Substitutions in a nanobody against a ferredoxin subunit

The target was the ferredoxin subunit of a non-heme iron oxygenase from Chloroflexota.

Target sequence: MTFVSVASVHNVPAGSAVQVVVNGQQIGLFNCAGTIYATDNICTHAYAELHEGTIDADDCSIECPLHGARFDLATGRALSLPAIMPVQIYAVRIEGDDIQVAL

Starting nanobody, numbered sequentially along the chain: EVQLVESGGGLVQAGGSLRLSCAASGSTFSINNNRWYRQAPGKQRELVASIMIGGETGYVDSVKGRFTISRDNAENTLYLQMNSLKPEDTAVYYCWDWDYFNDRRNYWGQGTQVTVSS

Here is the predicted structure of the unmutated complex.
């Protein structure tokens, strides 16, 4: 497991999400109330990009934009149908302004 | 240990077809999400197609209508049917497996070369 630099914190303000591509893998970065989470950006129910969905700041979940499946950003666990399978999560480390994810 | 072995690559003329296979051991595809990726010379690896645990499929725009991802659960094998091949489809194609229920890891195959000549 090796941390790699993927983005600046300035590119992911609170309430926002972006996709980064690392070695061909699409990873979503989500800023929920100042905490940055990293997940596989592809919804486990259907081909949709999670960073295009809606972050719920109350429970730090992400809602898939296609069918409304929700996932917990801290654990990747599927919170609502139609998703059953969780999304893969990645550890995040912030050094200065540098967002790093463990791959 | 999960092992993924791709086969079916080769040299084909533009407009032709190939069927790629990915056989798995140590993983059960019917309860996983699977993908095909490809990497052209000098380029980053890119997603080509995905199939979800429930059978829903997805494709990148450049291959829609030409490529079909499928899975045979009885043979534990992932397929990519590639039709109307173009020279820009030339790449090493990789099988990918998200093996959540066993060890929460994704796995890559060794790759199979597809070369499309004009």
């Amino acid at each position: 497991m090796t941390f790699v630099s993927v983005a600046s914190v300035h590119n992911v303000p609170a309430g926002s999400a972006v996709q980064v591509v690392v070695n061909g893998q699409q990873i979503g970065l989500f800023n929920c109330a100042g905490t940055i989470y990293a997940t596989d950006n592809i919804c486990t129910h259907a081909y949709a990009e999670l960073h295009e969905g809606t972050i719920d700041a109350d429970d730090c979940s992400i809602e898939c934009p296609l069918h409304g499946a929700r996932f917990d950003l801290a654990t990747g666990r599927a919170l609502s149908l139609p998703a059953i399978m969780p999304v893969q999560i990645y550890a995040v480390r912030i050094e200065g302004d540098d967002i790093q994810v463990a791959l | 240990e999960v092992q993924l072995v791709e086969s079916g690559g080769g040299l084909v003329q533009a407009g032709g077809s190939l069927r790629l296979s990915c056989a798995a051991s140590g993983s059960t595809f019917s309860i996983n999400n699977n993908r095909w990726y490809r990497q052209a010379p000098g380029k980053q690896r890119e997603l080509v197609a995905s199939i979800m645990i429930g059978g829903e499929t997805g494709y990148v725009d450049s291959v829609k209508g030409r490529f079909t991802i499928s899975r045979d659960n009885a043979e534990n094998t992932l397929y990519l049917q590639m039709n109307s091949l173009k020279p820009e489809d030339t790449a090493v194609y990789y099988c990918w497996d998200w093996d959540y229920f066993n060890d929460r890891r994704n796995y890559w195959g060794q790759g199979t070369q597809v070369t499309v000549s004009s």

All structures and outcomes here are computer predictions, not measurements, and real binding may differ.

The first step combined I31N in CDR1 with M52Q in CDR2. The binder's Ile31 had grazed the target's Met85, while Met52 lay against the target's Thr44, His45 and Ala46. The pair was computed to be unfavorable. No reliable pose emerged, perhaps because polar amides replaced nonpolar side chains.

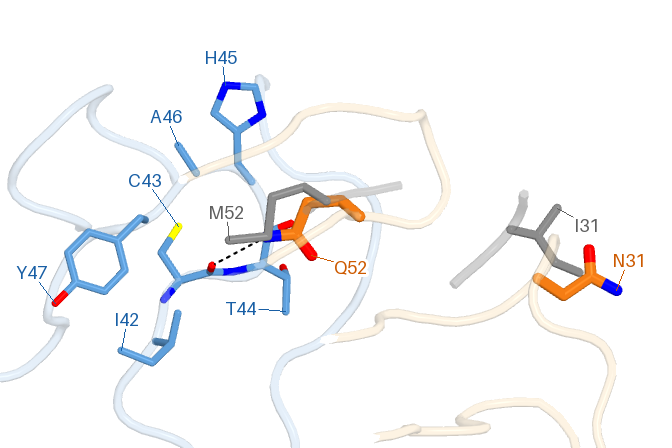
M52Q and I31N with target residues Ile42 to Tyr47, showing old side chains in gray, new ones in orange and the target in blue. In every panel, a dashed line is a polar contact in that particular model; the description keeps to bonds found in a majority of the models.

R35Q altered a CDR1 arginine that formed a salt bridge with the target's Asp40 and rested against its Ile42. This was computed to be unfavorable, and the binder could not be placed with confidence. Glutamine, shorter and neutral, cannot form a salt bridge.

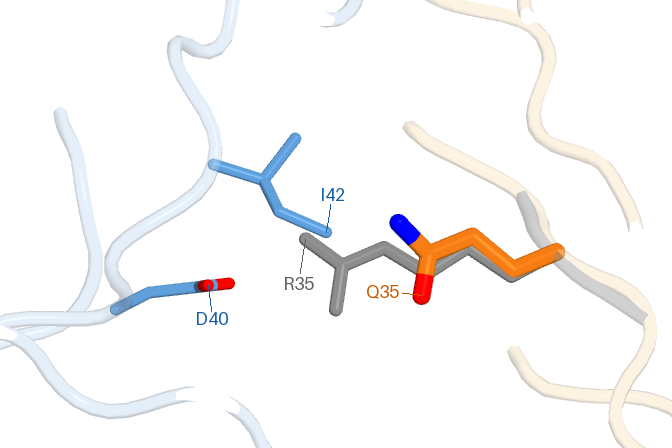
R35Q overlaid on the earlier pose, with target Asp40 and Ile42.

Next came M52F, at the methionine beside target residues Thr44 to Ala46. The substitution was computed to be favorable and entered the working design. Phe52 kept those contacts and added Ile42 and Tyr47, suggesting that a broad ring covered this loop more fully.

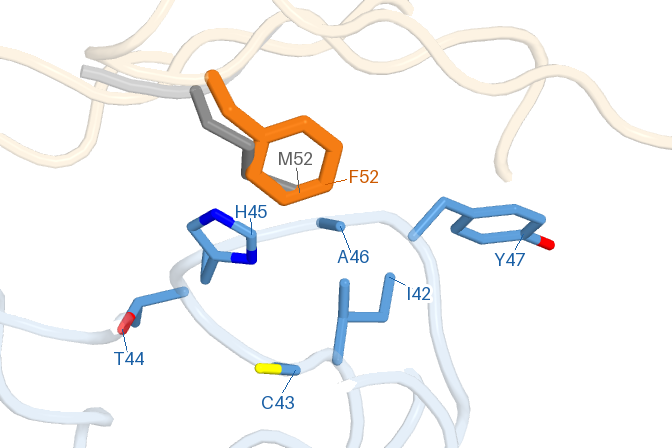
M52F with target residues Ile42 to Tyr47.

S50D and Y100N changed Ser50 in CDR2, which brushed the target's Tyr47, and Tyr100 in CDR3, which leaned on its Pro86. Together they were computed to be strongly unfavorable. No dependable pose remained, and a charge beside Tyr47 was one possible cause.

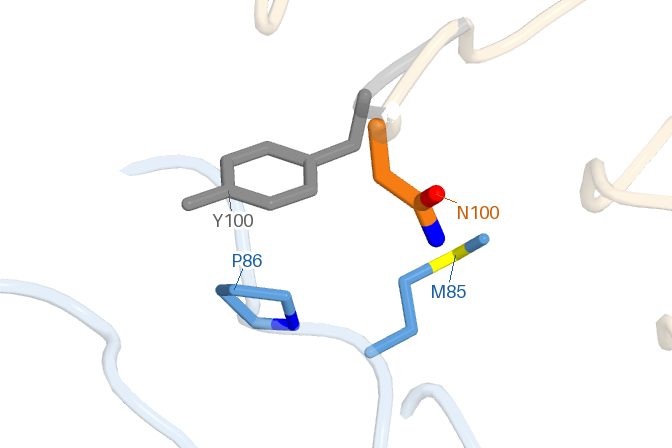
Y100N overlaid on the earlier pose, with target Met85 and Pro86.

I31E and F52E put glutamates in place of the isoleucine near the target's Met85 and the ring covering its Ile42 to Tyr47 loop. The outcome was computed to be highly unfavorable, with no trustworthy pose. A carboxylate was probably a poor replacement for the ring's nonpolar surface.

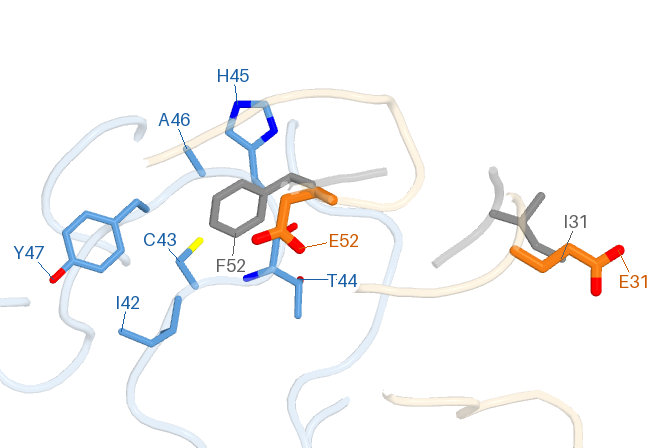
F52E and I31E with target residues Ile42 to Tyr47.

The following step paired I31E with Y100G, changing the residues next to the target's Met85 and Pro86, respectively. This was computed to be strongly favorable, and both were carried forward. Glu31 and Gly100 made only slight contact, but the binder's Phe101 now met Ile84 and Pro86, and its Arg104 hydrogen-bonded to the target's Thr75 backbone. Glycine may have let CDR3 settle differently, although its effect was not isolated. Accepting Glu31 here also pointed to F52E as the previous step's problem.

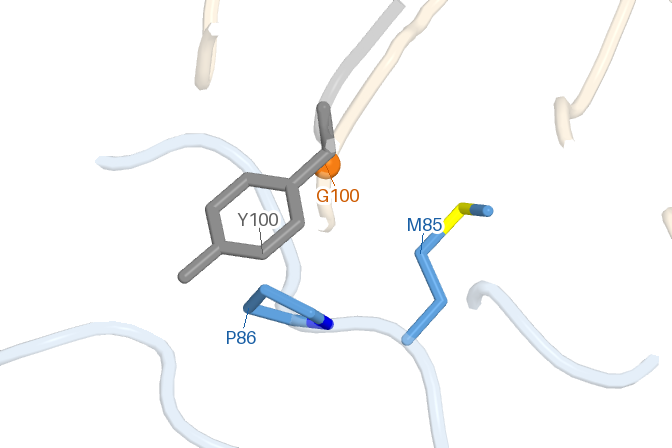
Y100G with target Met85 and Pro86.

N106Y replaced a CDR3 asparagine that hydrogen-bonded to the target's Gln88. It was computed to be about neutral and was not kept. Tyr106 lay against Gln25 and Gln88 and hydrogen-bonded to Tyr90, and the binder's Arg104 backbone bonded to Gln88. However, the binder's Trp98 lost a hydrogen bond to the Pro86 backbone, so gains and losses may have cancelled.

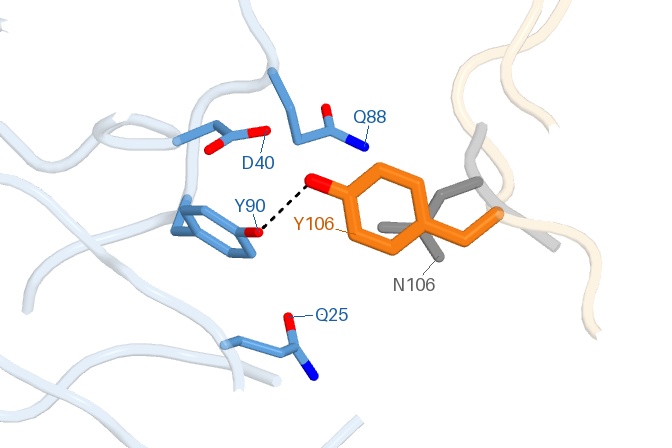
N106Y with target Gln25, Asp40, Gln88 and Tyr90.

N33Y was tried with I53L. Asn33 in CDR1 had hydrogen-bonded to the target's Thr44 backbone, and both it and Ile53 in CDR2 touched Met85. The combination was computed to be very unfavorable. Tyr33 met Thr44 without the hydrogen bond and Leu53 made no stable contact, so neither held Met85, plausibly because their shapes fitted less well.

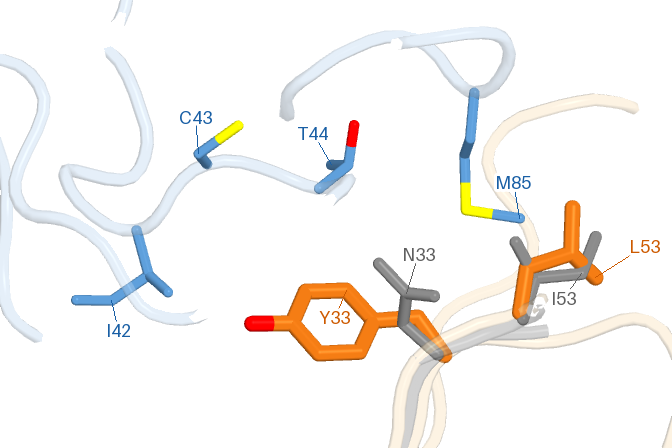
N33Y and I53L with target Ile42, Thr44 and Met85.

S50M and N102G changed the serine at the edge of the target's Tyr47 and a CDR3 asparagine with no lasting target contact. Computed to be favorable, both joined the working design. Met50 reached Ile42 and Tyr47, while the binder's framework Leu47 lost its contact with Tyr47. Gly102 still made no stable contact, so the added nonpolar packing was the likelier, though unproven, explanation.

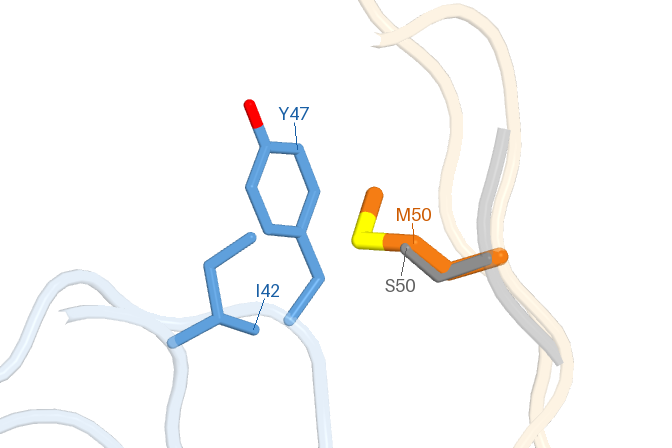
S50M with target Ile42 and Tyr47.

N33I exchanged the asparagine that bonded to the target's Thr44 backbone and touched Met85. On its own, it was computed to be unfavorable. Ile33 touched both residues, but its side chain could not hydrogen-bond, and the binder's Phe52 slipped off Ile42. New contacts from binder Leu47 to Tyr47 and Asn106 to Gln25 apparently did not compensate.

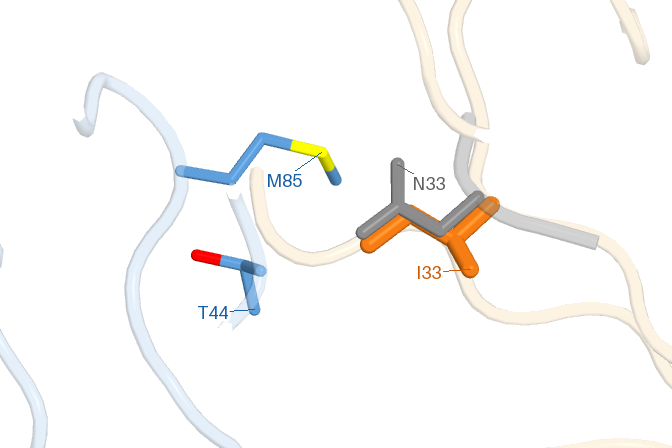
N33I with target Thr44 and Met85.

F52L put leucine in place of the ring spanning the target's Ile42 to Tyr47 loop. The effect was computed to be strongly unfavorable. Leu52 retained only Thr44 and His45, and the binder's Trp98 lost Met85, although Leu47 regained Tyr47. Nonpolar character alone seemed insufficient without the ring's reach and shape.

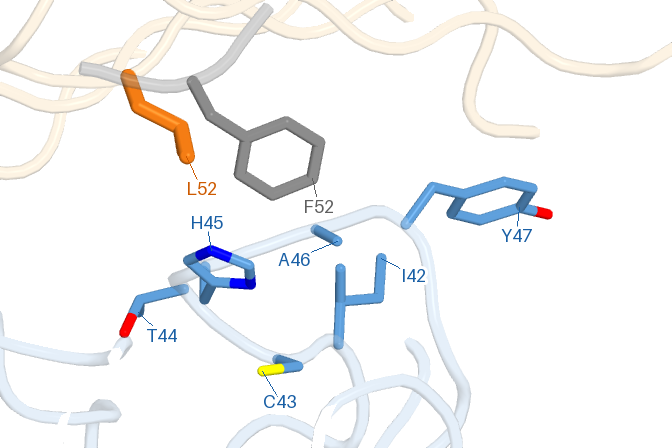
F52L with target residues Ile42 to Tyr47.

W98Y and F101G both fell in CDR3. Trp98 had contacted the target's Met85, Val87 and Gln88 and bonded to the Pro86 backbone, while Phe101 covered Ile84 to Pro86. The pair was computed to be unfavorable. Tyr98 lost Val87 but hydrogen-bonded to both the Pro86 and Gln88 backbones, and Gly101 merely grazed Met85. Lost nonpolar surface probably outweighed the added bonding.

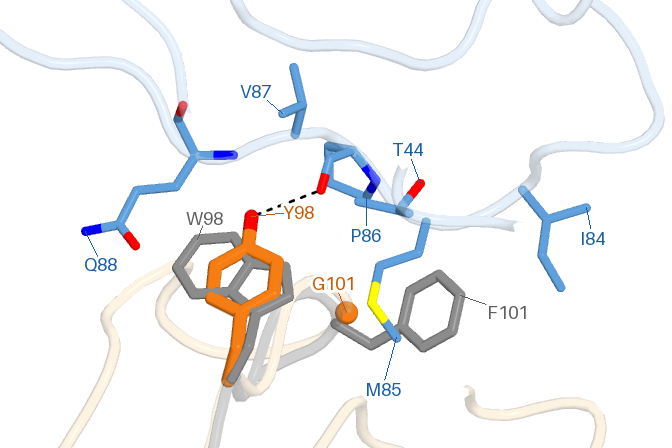
W98Y and F101G with target Thr44 and Ile84 to Gln88.

F52G and Y59Q changed the ring over the target's Ile42 to Tyr47 loop and a CDR2 tyrosine lightly touching Tyr47. This step was computed to be markedly unfavorable. Gln59 remained marginal, and Gly52 only skimmed Thr44 and His45. Although binder Leu47 regained Tyr47, Met50 lost Ile42, Phe101 lost Ile84 and Trp98 lost its bond to Pro86, hinting that the ring supported the wider interface.

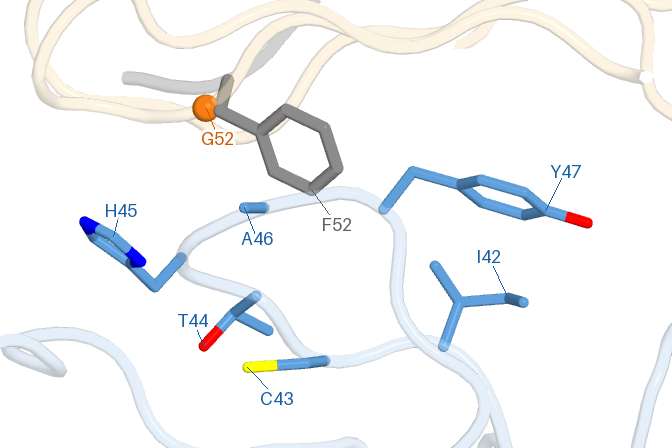
F52G with target residues Ile42 to Tyr47.

F52L was then combined with N106R, changing the same ring and the asparagine bonded to the target's Gln88. The result was computed to be highly unfavorable, and no credible pose was found. F52L had already been costly alone, so the arginine's effect remained unclear.

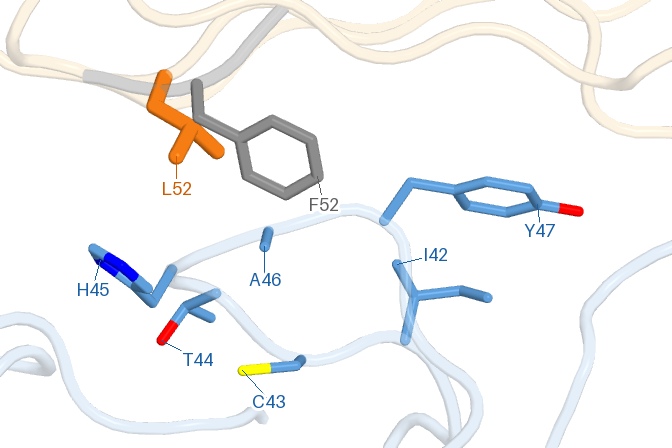
F52L with target residues Ile42 to Tyr47.

N33R and W96Q replaced the asparagine beside the target's Thr44 and Met85 and a CDR3 tryptophan that brushed Asp40. They were computed to be strongly unfavorable. Arg33 formed a salt bridge with Asp40 and a hydrogen bond to Gln88, and Gln96 bonded to Gln25. These apparently could not make up for the lost Asn33 contacts and the broken bond from binder Trp98 to Pro86.

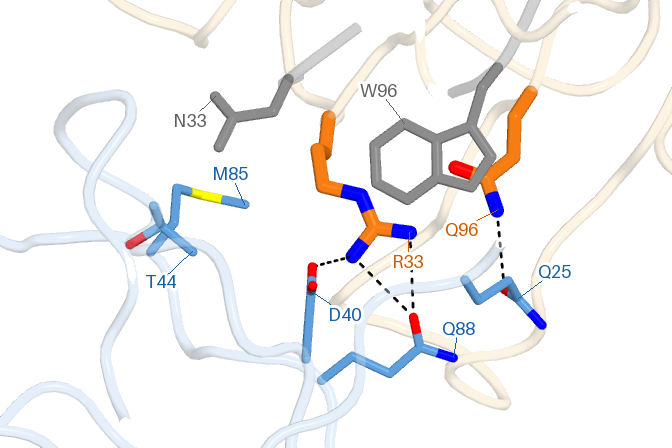
N33R and W96Q with target Gln25, Asp40, Thr44, Met85 and Gln88.

E31I and W98S changed the glutamate grazing the target's Met85 and the tryptophan lying along Met85 to Gln88. This pairing was computed to be very unfavorable. Ile31 stayed peripheral, while Ser98 made no stable contact, probably being too small to fill the space. The binder's Asn33 lost Met85, its Asn106 bonded to Tyr90 instead of Gln88, and its Arg104 backbone bonded to Gln88.

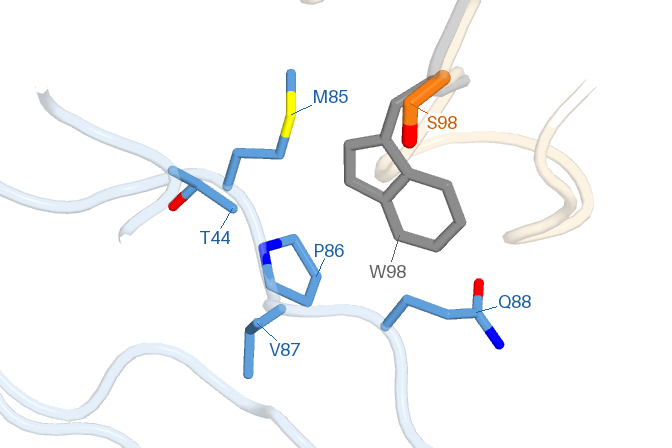
W98S with target Thr44 and Met85 to Gln88.

G100S came with R104Y in CDR3. Gly100 had skimmed the target's Met85 and Pro86, and Arg104 rested on Pro86, close to the like-charged Arg77. The step was computed to be strongly unfavorable. Ser100 still made only light contact, and Tyr104 met Pro86, Gln88 and Ile89, its backbone bonding to Gln88. Yet binder Phe101 lost Ile84 and Met85, and Trp98 lost its bond to Pro86, suggesting that the loop had shifted.

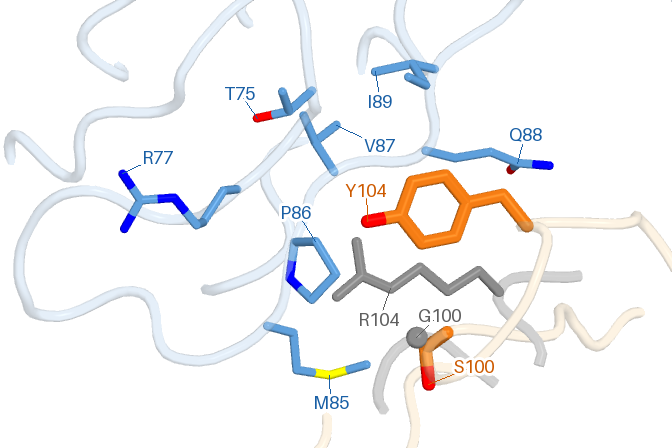
R104Y and G100S with target Thr75, Arg77 and Met85 to Ile89.

R35K substituted lysine for the arginine engaging the target's Asp40 and Ile42. It was computed to be highly unfavorable. Lys35 kept the salt bridge but lost Ile42, while binder Ile53 lost Met85 and Trp98 lost its bond to Pro86. Arginine's length and flat guanidinium group evidently offered something beyond charge.

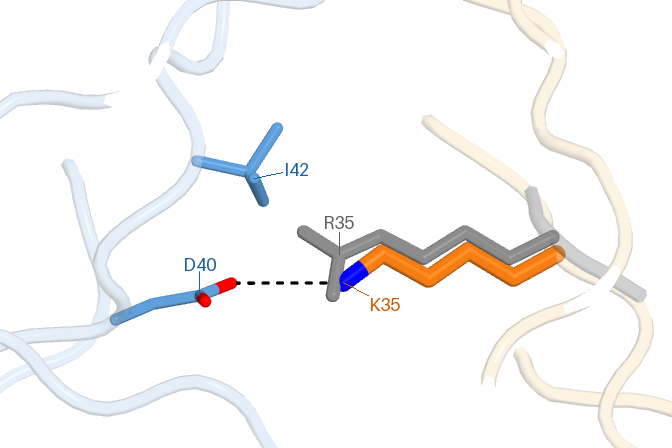
R35K with target Asp40 and Ile42.

R35G and F52H altered that same arginine and the ring over the target's Ile42 to Tyr47 loop. Together they were computed to be strongly unfavorable, leaving the pose uncertain. Glycine removed the salt bridge and histidine offered a smaller, more polar ring, and either could have contributed.

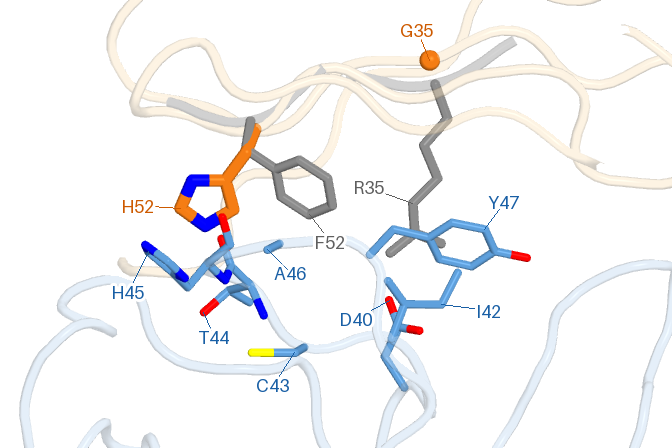
F52H and R35G overlaid on the earlier pose, with target Asp40 and Ile42 to Tyr47.

The best design overall carried I31E, S50M, M52F, Y100G and N102G. It was computed to be far more favorable than the start, with a confidently predicted interface.

Final sequence: EVQLVESGGGLVQAGGSLRLSCAASGSTFSENNNRWYRQAPGKQRELVAMIFIGGETGYVDSVKGRFTISRDNAENTLYLQMNSLKPEDTAVYYCWDWDGFGDRRNYWGQGTQVTVSS

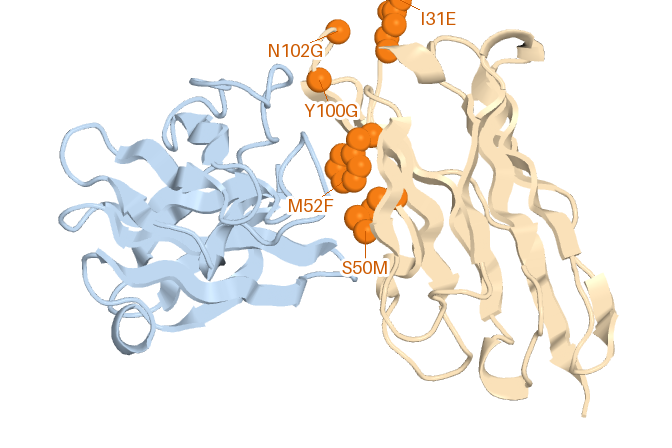
The final complex, with the target in pale blue, the binder in pale orange and side chains that differ from the start as orange spheres.

Against this target, the predictions favor nonpolar coverage of two loops. On the target's Ile42 to Tyr47 loop, they favor phenylalanine at binder position 52, probably helped by methionine at 50. Along the target's Ile84 to Gln88 stretch, they favor large aromatics at binder positions 98 and 101, with glycine at 100, although these were changed only in pairs. The preferred polar anchors are the binder's Arg35, against Asp40 and Ile42, and its Asn33, bonded to the Thr44 backbone. Position 106 appears to accept asparagine or tyrosine.

The predictions argue against smaller or polar replacements for Phe52, against replacing Arg35 even with lysine, and against giving up the Asn33 hydrogen bond. They also disfavor gaining new contacts at the expense of these established ones.